# Supplementary Note: Substitutions in a 93-Residue Minibinder Against a Bacterial Protein Arginine Phosphatase

The target was a low molecular weight protein arginine phosphatase from an Oscillospiraceae bacterium; the chain used may be one domain of it.

Target sequence: MNIMFVCTGNTCRSPMAGGLFQSIDAEGGFEVSTAGISTHTPSPASENAVTVMAEMGVDISDHESRQITKEHIADADLILTMTSGHRNVLVDLFPQYSDKIFSLCEYAYGTDDDVSDPYGGDVDVYRHCATQLKDAVSAVYDKITSKGGTV

Starting minibinder sequence: SIKYRAIRNGGFTYIYVEFPDGNFQILQTSTEIVQRIMDYARERGVDPDEVSEEELEELADYAMKLMLEKYGLNSEGLREHLKHVIPFMAKLQ

Predicted starting complex, target first:
Amino acid sequence: MNIMFVCTGNTCRSPMAGGLFQSIDAEGGFEVSTAGISTHTPSPASENAVTVMAEMGVDISDHESRQITKEHIADADLILTMTSGHRNVLVDLFPQYSDKIFSLCEYAYGTDDDVSDPYGGDVDVYRHCATQLKDAVSAVYDKITSKGGTV
Amino acid sequence: SIKYRAIRNGGFTYIYVEFPDGNFQILQTSTEIVQRIMDYARERGVDPDEVSEEELEELADYAMKLMLEKYGLNSEGLREHLKHVIPFMAKLQ
């Protein structure tokens, strides 16, 4: 199953979400990818994101940002966006894929909350964001591994 | 030909640009920044149907200043993307 996490620039929220989900998926049953809606130049994950992930035992130091493509969307089985705004834009542009595109909090909790952009914040802002992401991706993992099967 | 769409959602404007080969880019920016670029163009007397190369460079410089101030973004890739979308922004009013 291919799960893609999406944020604006693919340097902060989505690399952290992807890394955290991959760390929870110890058996490697999922293929995890990330992308950005508005990415103009391949860039590393932000220094604060790398630092906070390392504190949690997750290595995203090799991350390179990428612009989401039609091929990425078609190939993914589930697309989880950091905000409802991201979801709404992708659904408007690609309505044929609407059934696999959700905001993270919508999929995890059934709420319309957004993962706020930590950009411009210090490492503590990134730690808070990482805690929110860990809780949400854990809920996603539990949902698709325990409640997706009726047995 | 290049195709454009604009989508407003919350305080953001998303400008979709599709190139002839089918690849696309999306610029996410605040709706306020889009409005400030439009106000700047209008103040300069820029005709949205006939943006000169000199006017385009001036508007791109202004837009890059706003993106740097708001988001800390400053790249040649972003500047080139802005130059593609600025004439379309000028027509959104």
């Amino acid at each position: 199953m291919n799960i893609m996490f999406v944020c604006t620039g693919n340097t902060c929220r989505s690399p952290m979400a992807g890394g955290l989900f991959q760390s929870i998926d110890a058996e490697g049953g999922f293929e995890v990818s990330t992308a950005g809606i508005s990415t103009h130049t391949p860039s590393p994950a932000s220094e604060n994101a790398v630092t906070v992930m390392a504190e949690m035992g997750v290595d995203i130091s090799d991350h390179e940002s990428r612009q989401i493509t039609k091929e990425h969307i078609a190939d993914a089985d589930l697309i989880l966006t950091m905000t409802s705004g991201h979801r709404n834009v992708l659904v408007d542009l690609f309505p044929q894929y609407s059934d696999k595109i959700f905001s993270l909090c919508e999929y995890a909790y059934g709420t319309d909350d957004d993962v706020s952009d930590p950009y411009g914040g210090d490492v503590d802002v990134y730690r808070h964001c990482a805690t929110q992401l860990k809780d949400a991706v854990s809920a996603v993992y539990d949902k698709i591994t325990s409640k997706g099967g009726t047995v | 030909s290049i195709k454009y769409r604009a989508i407003r959602n919350g305080g953001f404007t998303y400008i979709y640009v599709e190139f002839p080969d089918g690849n696309f880019q999306i610029l996410q920016t605040s709706t306020e920044i889009v409005q400030r670029i439009m106000d700047y163009a209008r103040e300069r007397g820029v005709d949205p149907d006939e943006v000169s190369e000199e006017e385009l460079e001036e508007l791109a410089d202004y837009a890059m200043k706003l993106m740097l101030e708001k988001y800390g973004l400053n790249s040649e890739g972003l500047r080139e993307h802005l130059k593609h979308v600025i004439p379309f922004m000028a027509k959104l009013q």

## The site and the starting interface

All structures here are computed, and every reported effect rests on how a structure prediction model scored the interface, not on a measurement. Whether any of these designs binds is unknown.

The modelled site combined two target helices, contributing Lys70 and a stretch from Gly85 to Leu93, with loops carrying Thr8, Ile37, Ser38, His40, Thr41, Gln67 to Thr69, Phe94 and Tyr119. Enzymes of this family use a cysteine nucleophile in a loop near the start of the chain, and Thr8 lies in that loop.

The binder met this surface mainly with three β-strands. Arg5 paired with target Asp92, and Glu18 with target Lys70. Ile7, Tyr14, Tyr16, Phe24 and Ile26 covered the greasy patches around target Ile37, Val89, Leu93 and Phe94. Gln28 reached target Thr8, while Leu78 and His81, on the third helix, lay against target His40.

Each variant below was compared with the reference, the best design so far, and replaced it only if predicted to be better.

## Tyr14Phe

This substitution on strand 2 was predicted to be harmless, with computed binding essentially unchanged. Tyr14 packed on target Ile37 and Val89, and Phe14 did the same. The two side chains differ only by a hydroxyl, which probably contributed little here, since the aromatic ring made the recorded contacts.

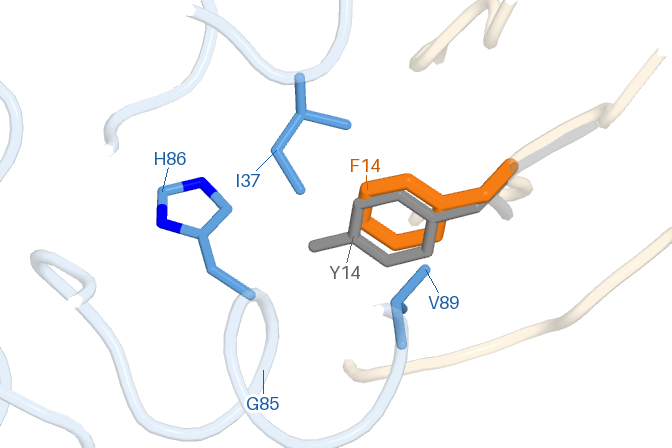
Close-up of Tyr14Phe with target Ile37, Gly85, His86 and Val89; the old side chain is gray, the new one orange and the target's residues blue. Throughout, dashed lines are the polar contacts of just the one model drawn; the text counts only contacts that most of the models share.

## Gln28His

On strand 3, this substitution was predicted to weaken binding. The Gln28 side chain hydrogen-bonded to target Thr8 and packed on it, while its backbone hydrogen-bonded to target Ser38. The variant's pose was too uncertain to show what His28 did. Histidine's rigid ring may be a poor stand-in for a flexible glutamine.

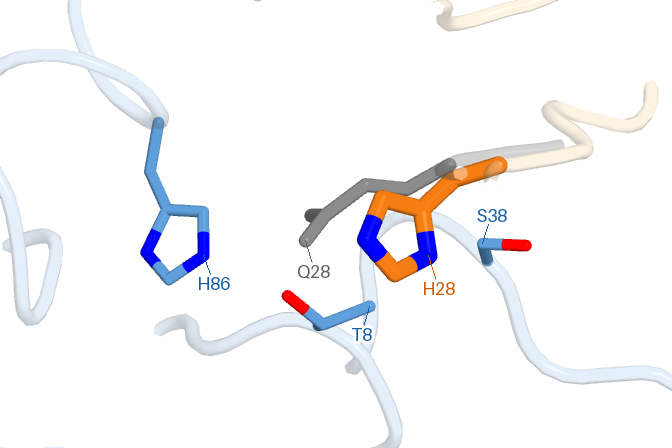
Close-up of Gln28His with target Thr8, Ser38 and His86.

## Leu27Lys + Leu78Met

Together, these substitutions were predicted to be strongly harmful. Leu27, on strand 3, lightly touched target Ser38 and His40; Leu78, on helix 3, packed on target His40. The model did not settle on a reliable arrangement for the variant, so its contacts cannot be read. A charged lysine in place of a greasy leucine is a plausible problem, but the pair was not separated.

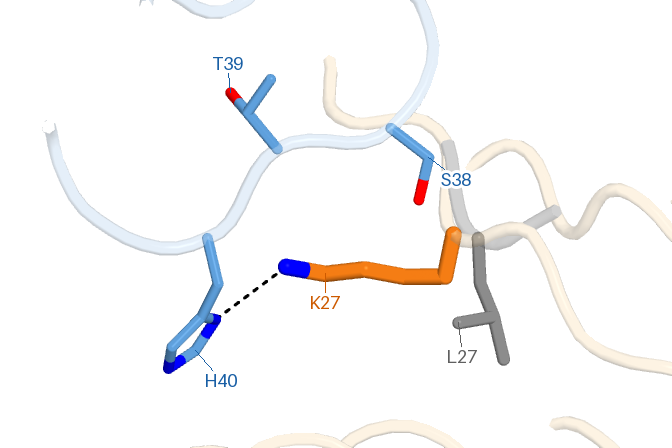
Close-up of Leu27Lys with target Ser38, Thr39 and His40.

## Gln28Asn

Computed binding went down sharply with this substitution. Asparagine keeps glutamine's amide but is one carbon shorter, so it may not have reached target Thr8 as Gln28 did. That remains an inference, because the variant's placement was again unreliable.

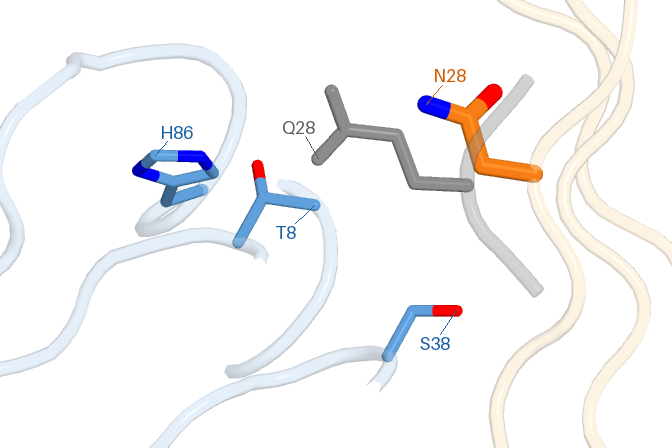
Close-up of Gln28Asn with target Thr8, Ser38 and His86.

## His81Leu

This helix 3 variant was a better predicted binder, and it became the new reference. His81 had hydrogen-bonded to target His40 and packed on it, whereas Leu81 only grazed that residue. The listed contacts therefore do not explain the gain; one possibility is that a polar side chain was costly to bury here.

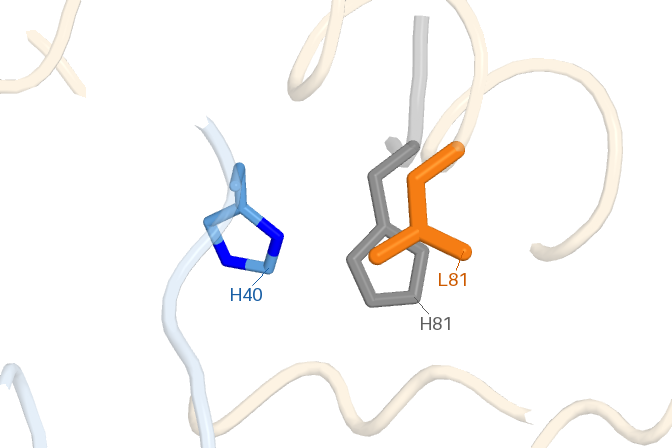
Close-up of His81Leu with target His40.

## Leu27His

The substitution was predicted to destabilize the complex severely. His27 kept the same light touch on target Ser38 and His40, but contacts were lost elsewhere: the salt bridge from Glu18 to target Lys70, the backbone hydrogen bond from Tyr71 to target Tyr119, and the packing of Ser75 on target Thr41. A polar ring may fit poorly where leucine had been, disturbing the wider interface.

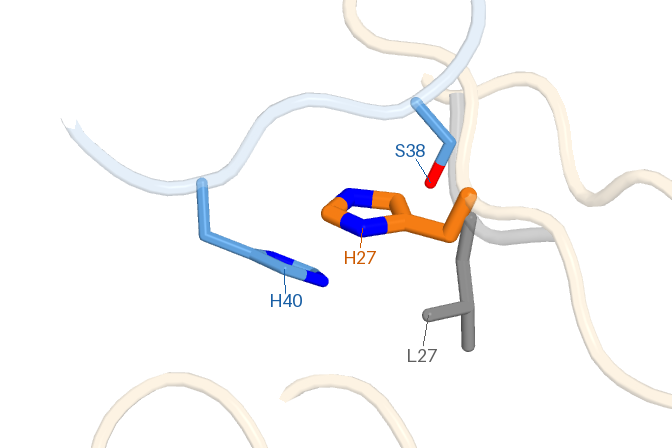
Close-up of Leu27His with target Ser38 and His40.

## Arg5Tyr + Leu78Phe

This pair made a poorer predicted binder. On strand 1, Arg5 formed a salt bridge with target Asp92 and packed on target Leu93; Tyr5 kept the packing but offered Asp92 only a hydrogen bond. Phe78 still packed on target His40. New hydrogen bonds from Gln25 to target His40 and from Ser75 to target Thr41 did not compensate. Loss of the charge pairing may have mattered, though the effects of the two substitutions cannot be told apart.

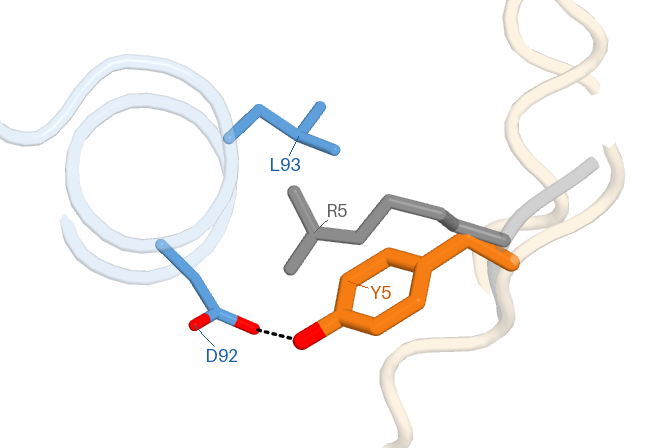
Close-up of Arg5Tyr with target Asp92 and Leu93.

## Gln28Lys

Computed binding stayed about level. Lys28 lost the side-chain contacts with target Thr8 but kept the backbone hydrogen bond to target Ser38. Lysine is long and flexible, like glutamine, which may be why it was tolerated where histidine and asparagine were not.

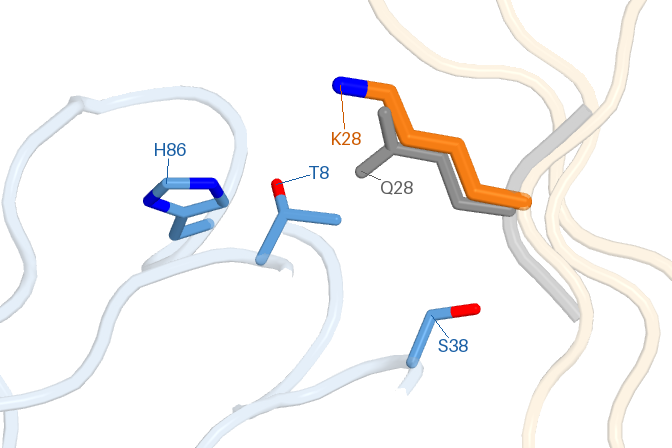
Close-up of Gln28Lys with target Thr8, Ser38 and His86.

## Gly72Leu

This loop substitution was predicted to be neutral. Both Gly72 and Leu72 made only slight contact with target Tyr119, so the added bulk gained little there. Ile26 no longer packed on target Leu93, evidently without much net cost in the prediction.

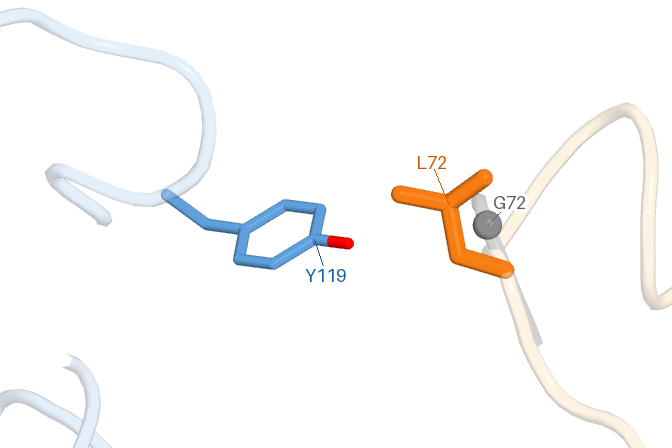
Close-up of Gly72Leu with target Tyr119.

## Asn9Glu

The substitution was predicted to strengthen binding, and the variant became the new reference. Asn9, on strand 1, had merely brushed target Gly85 and Asn88. Glu9 packed on both, and on target Val89, and hydrogen-bonded to Asn88. Its longer side chain probably allowed this fuller contact.

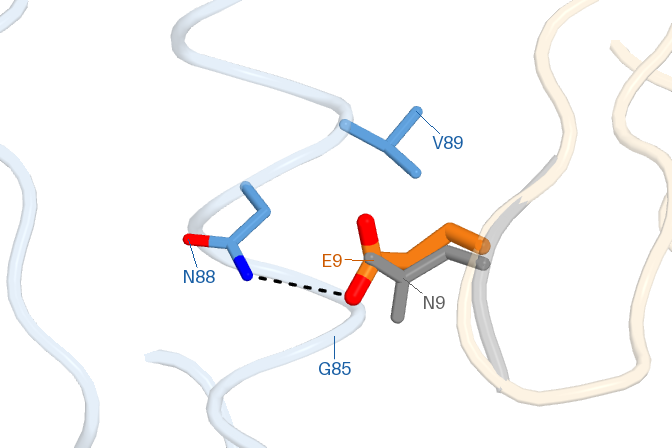
Close-up of Asn9Glu with target Gly85, Asn88 and Val89.

## Asn74Ser

Swapping one small polar loop residue for another left the prediction practically unchanged. Neither Asn74 nor Ser74 made steady contact with the target, which fits the flat result.

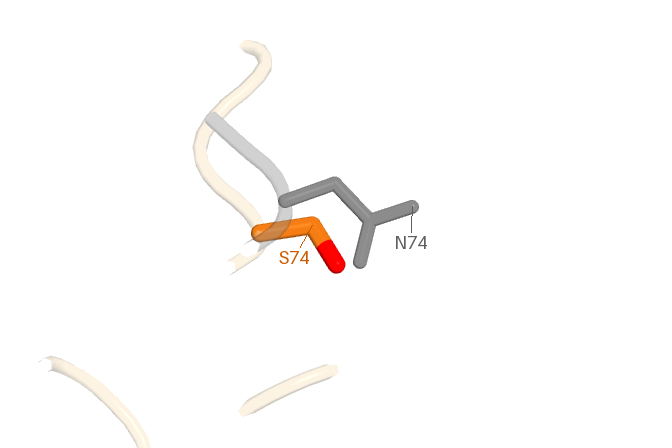
Close-up of Asn74Ser, with no target residue close enough to be drawn.

## Glu9Arg + Ser75Gln

The combination was predicted to be very harmful. Arg9 formed a salt bridge with target Asp92 but packed only on target Asn88, losing Glu9's hydrogen bond to Asn88 and its packing on Gly85 and Val89. In the loop, Gln75 packed on target Thr41 as Ser75 had. The backbone hydrogen bond from Tyr71 to target Tyr119 also disappeared. Reversing the charge at position 9 may have contributed, but neither substitution was tested alone.

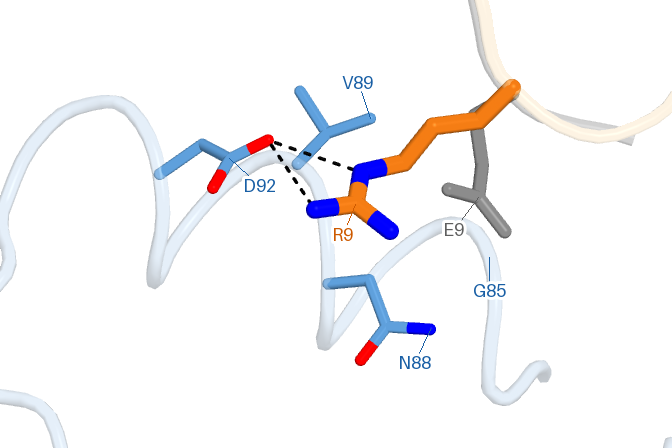
Close-up of Glu9Arg with target Gly85, Asn88, Val89 and Asp92.

## Tyr16Ile

This strand 2 variant was predicted to bind less well. Tyr16 packed on target Leu93; Ile16 packed there and on target Val89. Tyr14 and Phe24 also gained packing, on target Gly85 and Leu93 respectively. Against that, Arg5 and Ile7 lost their packing on Leu93, and Glu9 lost its packing on Val89. Isoleucine lacks tyrosine's broad ring, which may have helped keep these neighbors in place.

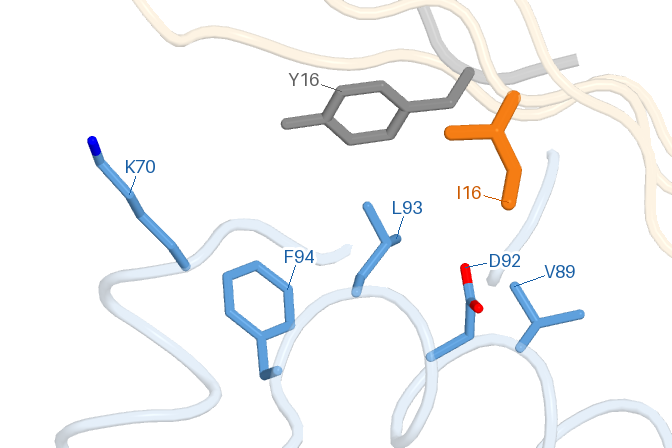
Close-up of Tyr16Ile with target Lys70, Val89, Asp92, Leu93 and Phe94.

## Tyr14Glu + Leu27Met

Computed binding fell steeply for this pair. Tyr14 had packed on target Ile37 and Val89, and Leu27 had lightly touched target Ser38 and His40. No trustworthy pose emerged for either new side chain. A negative charge suits a greasy patch badly, so Glu14 is a reasonable suspect, but the share due to Met27 is unknown.

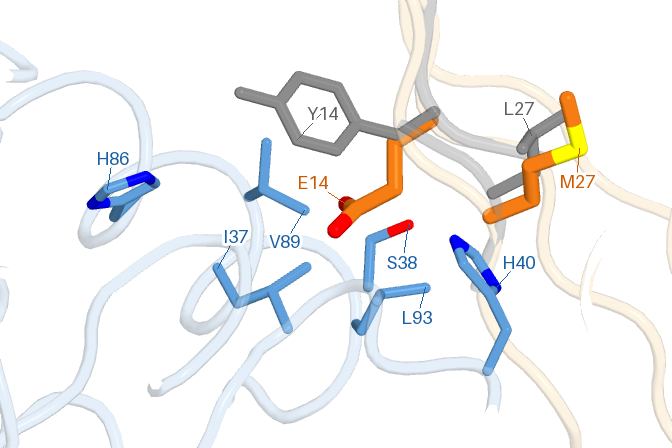
Close-up of Tyr14Glu + Leu27Met, laid onto the earlier design's pose, with target Ile37, Ser38, His40, His86, Val89 and Leu93.

## Ile26Phe

On strand 3, this substitution was predicted to weaken binding greatly, despite adding contacts. Ile26 packed on target Ile37; Phe26 packed there and on target Ser38, Val89, Leu90 and Leu93, while the backbone hydrogen bond to Ser38 remained. Glu9, however, lost its packing on target Asn88 and Val89. The larger ring may have been too bulky for its surroundings.

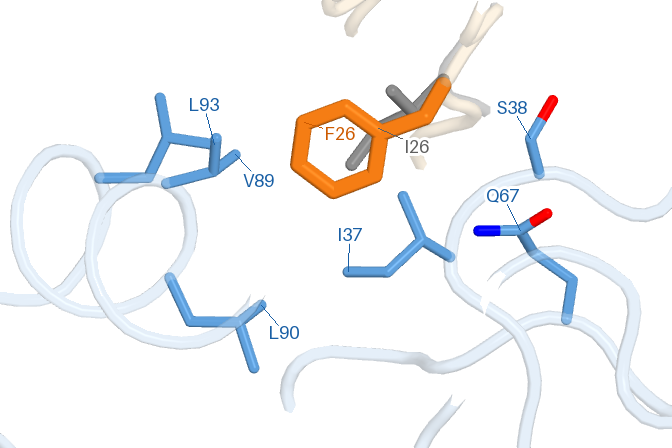
Close-up of Ile26Phe with target Ile37, Ser38, Gln67, Val89, Leu90 and Leu93.

## Gln25Met + Leu81Ile

The two substitutions together were predicted to be harmful. Met25, on strand 3, lost Gln25's slight touch on target Gln67. Ile81 packed more fully on target His40 than Leu81 had, yet Ser75 lost its packing on target Thr41. These small shifts do not clearly explain the result or show which substitution was responsible.

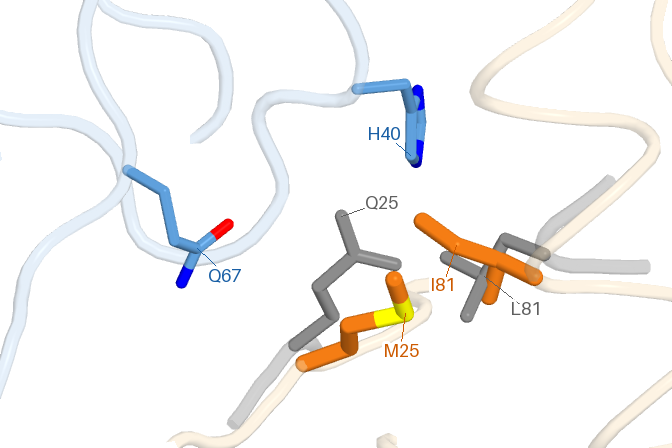
Close-up of Gln25Met + Leu81Ile with target His40 and Gln67.

## Leu73Glu + Met89Ile

This pair was predicted to be helpful, and the variant became the new reference. Leu73, in a loop, had no steady target contact, while Glu73 lightly touched target His40. Met89 and Ile89, on helix 3, both lacked one. An acidic side chain may suit the area near a histidine, but so slight a contact hardly accounts for the gain, and the pair was not separated.

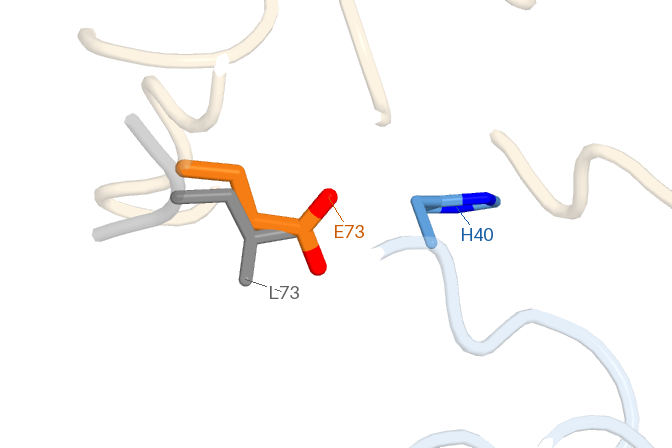
Close-up of Leu73Glu with target His40.

## The final design

The last variant was the best overall, carrying Asn9Glu, Leu73Glu, His81Leu and Met89Ile. It was a far better predicted binder than the starting design, and its modelled interface was confident.

Final minibinder sequence: SIKYRAIREGGFTYIYVEFPDGNFQILQTSTEIVQRIMDYARERGVDPDEVSEEELEELADYAMKLMLEKYGENSEGLRELLKHVIPFIAKLQ

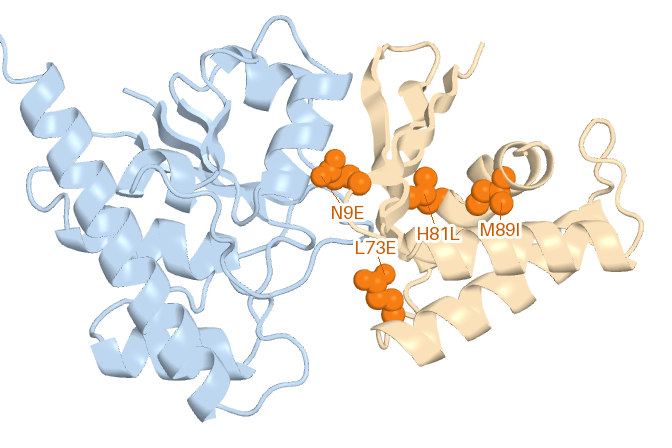
The whole final complex, with the target in pale blue, the binder in pale orange and the side chains that differ from the start shown as orange spheres.

## What this target wants from a binder

The predictions favor a strand-built face that is greasy at its center and charged at selected points. Against target Ile37 and Val89, position 14 needs an aromatic ring; the hydroxyl is optional, and a charge is suspect. Tyrosine was favored over isoleucine at position 16, and isoleucine over phenylalanine at position 26, so extra contacts alone are no guide. Leucine is the safest choice at position 27: histidine was strongly disfavored, while lysine and methionine appeared only in harmful pairs.

Beside target Gly85, Asn88 and Val89, glutamate at position 9 is favored over asparagine; arginine there is doubtful. Arg5 opposite target Asp92 and Glu18 opposite target Lys70 offer matching charges, although Arg5 was replaced only within a pair and Glu18 never was. Near target Thr8, position 28 favors a long, flexible side chain such as glutamine or lysine, not histidine or asparagine.

Around target His40, leucine is favored over histidine at position 81, and keeping Leu78 is prudent, though its replacements were never tested alone. Glutamate at position 73 is promising but unproven by itself. Loop positions 72 and 74 tolerated the changes tried and offer little leverage.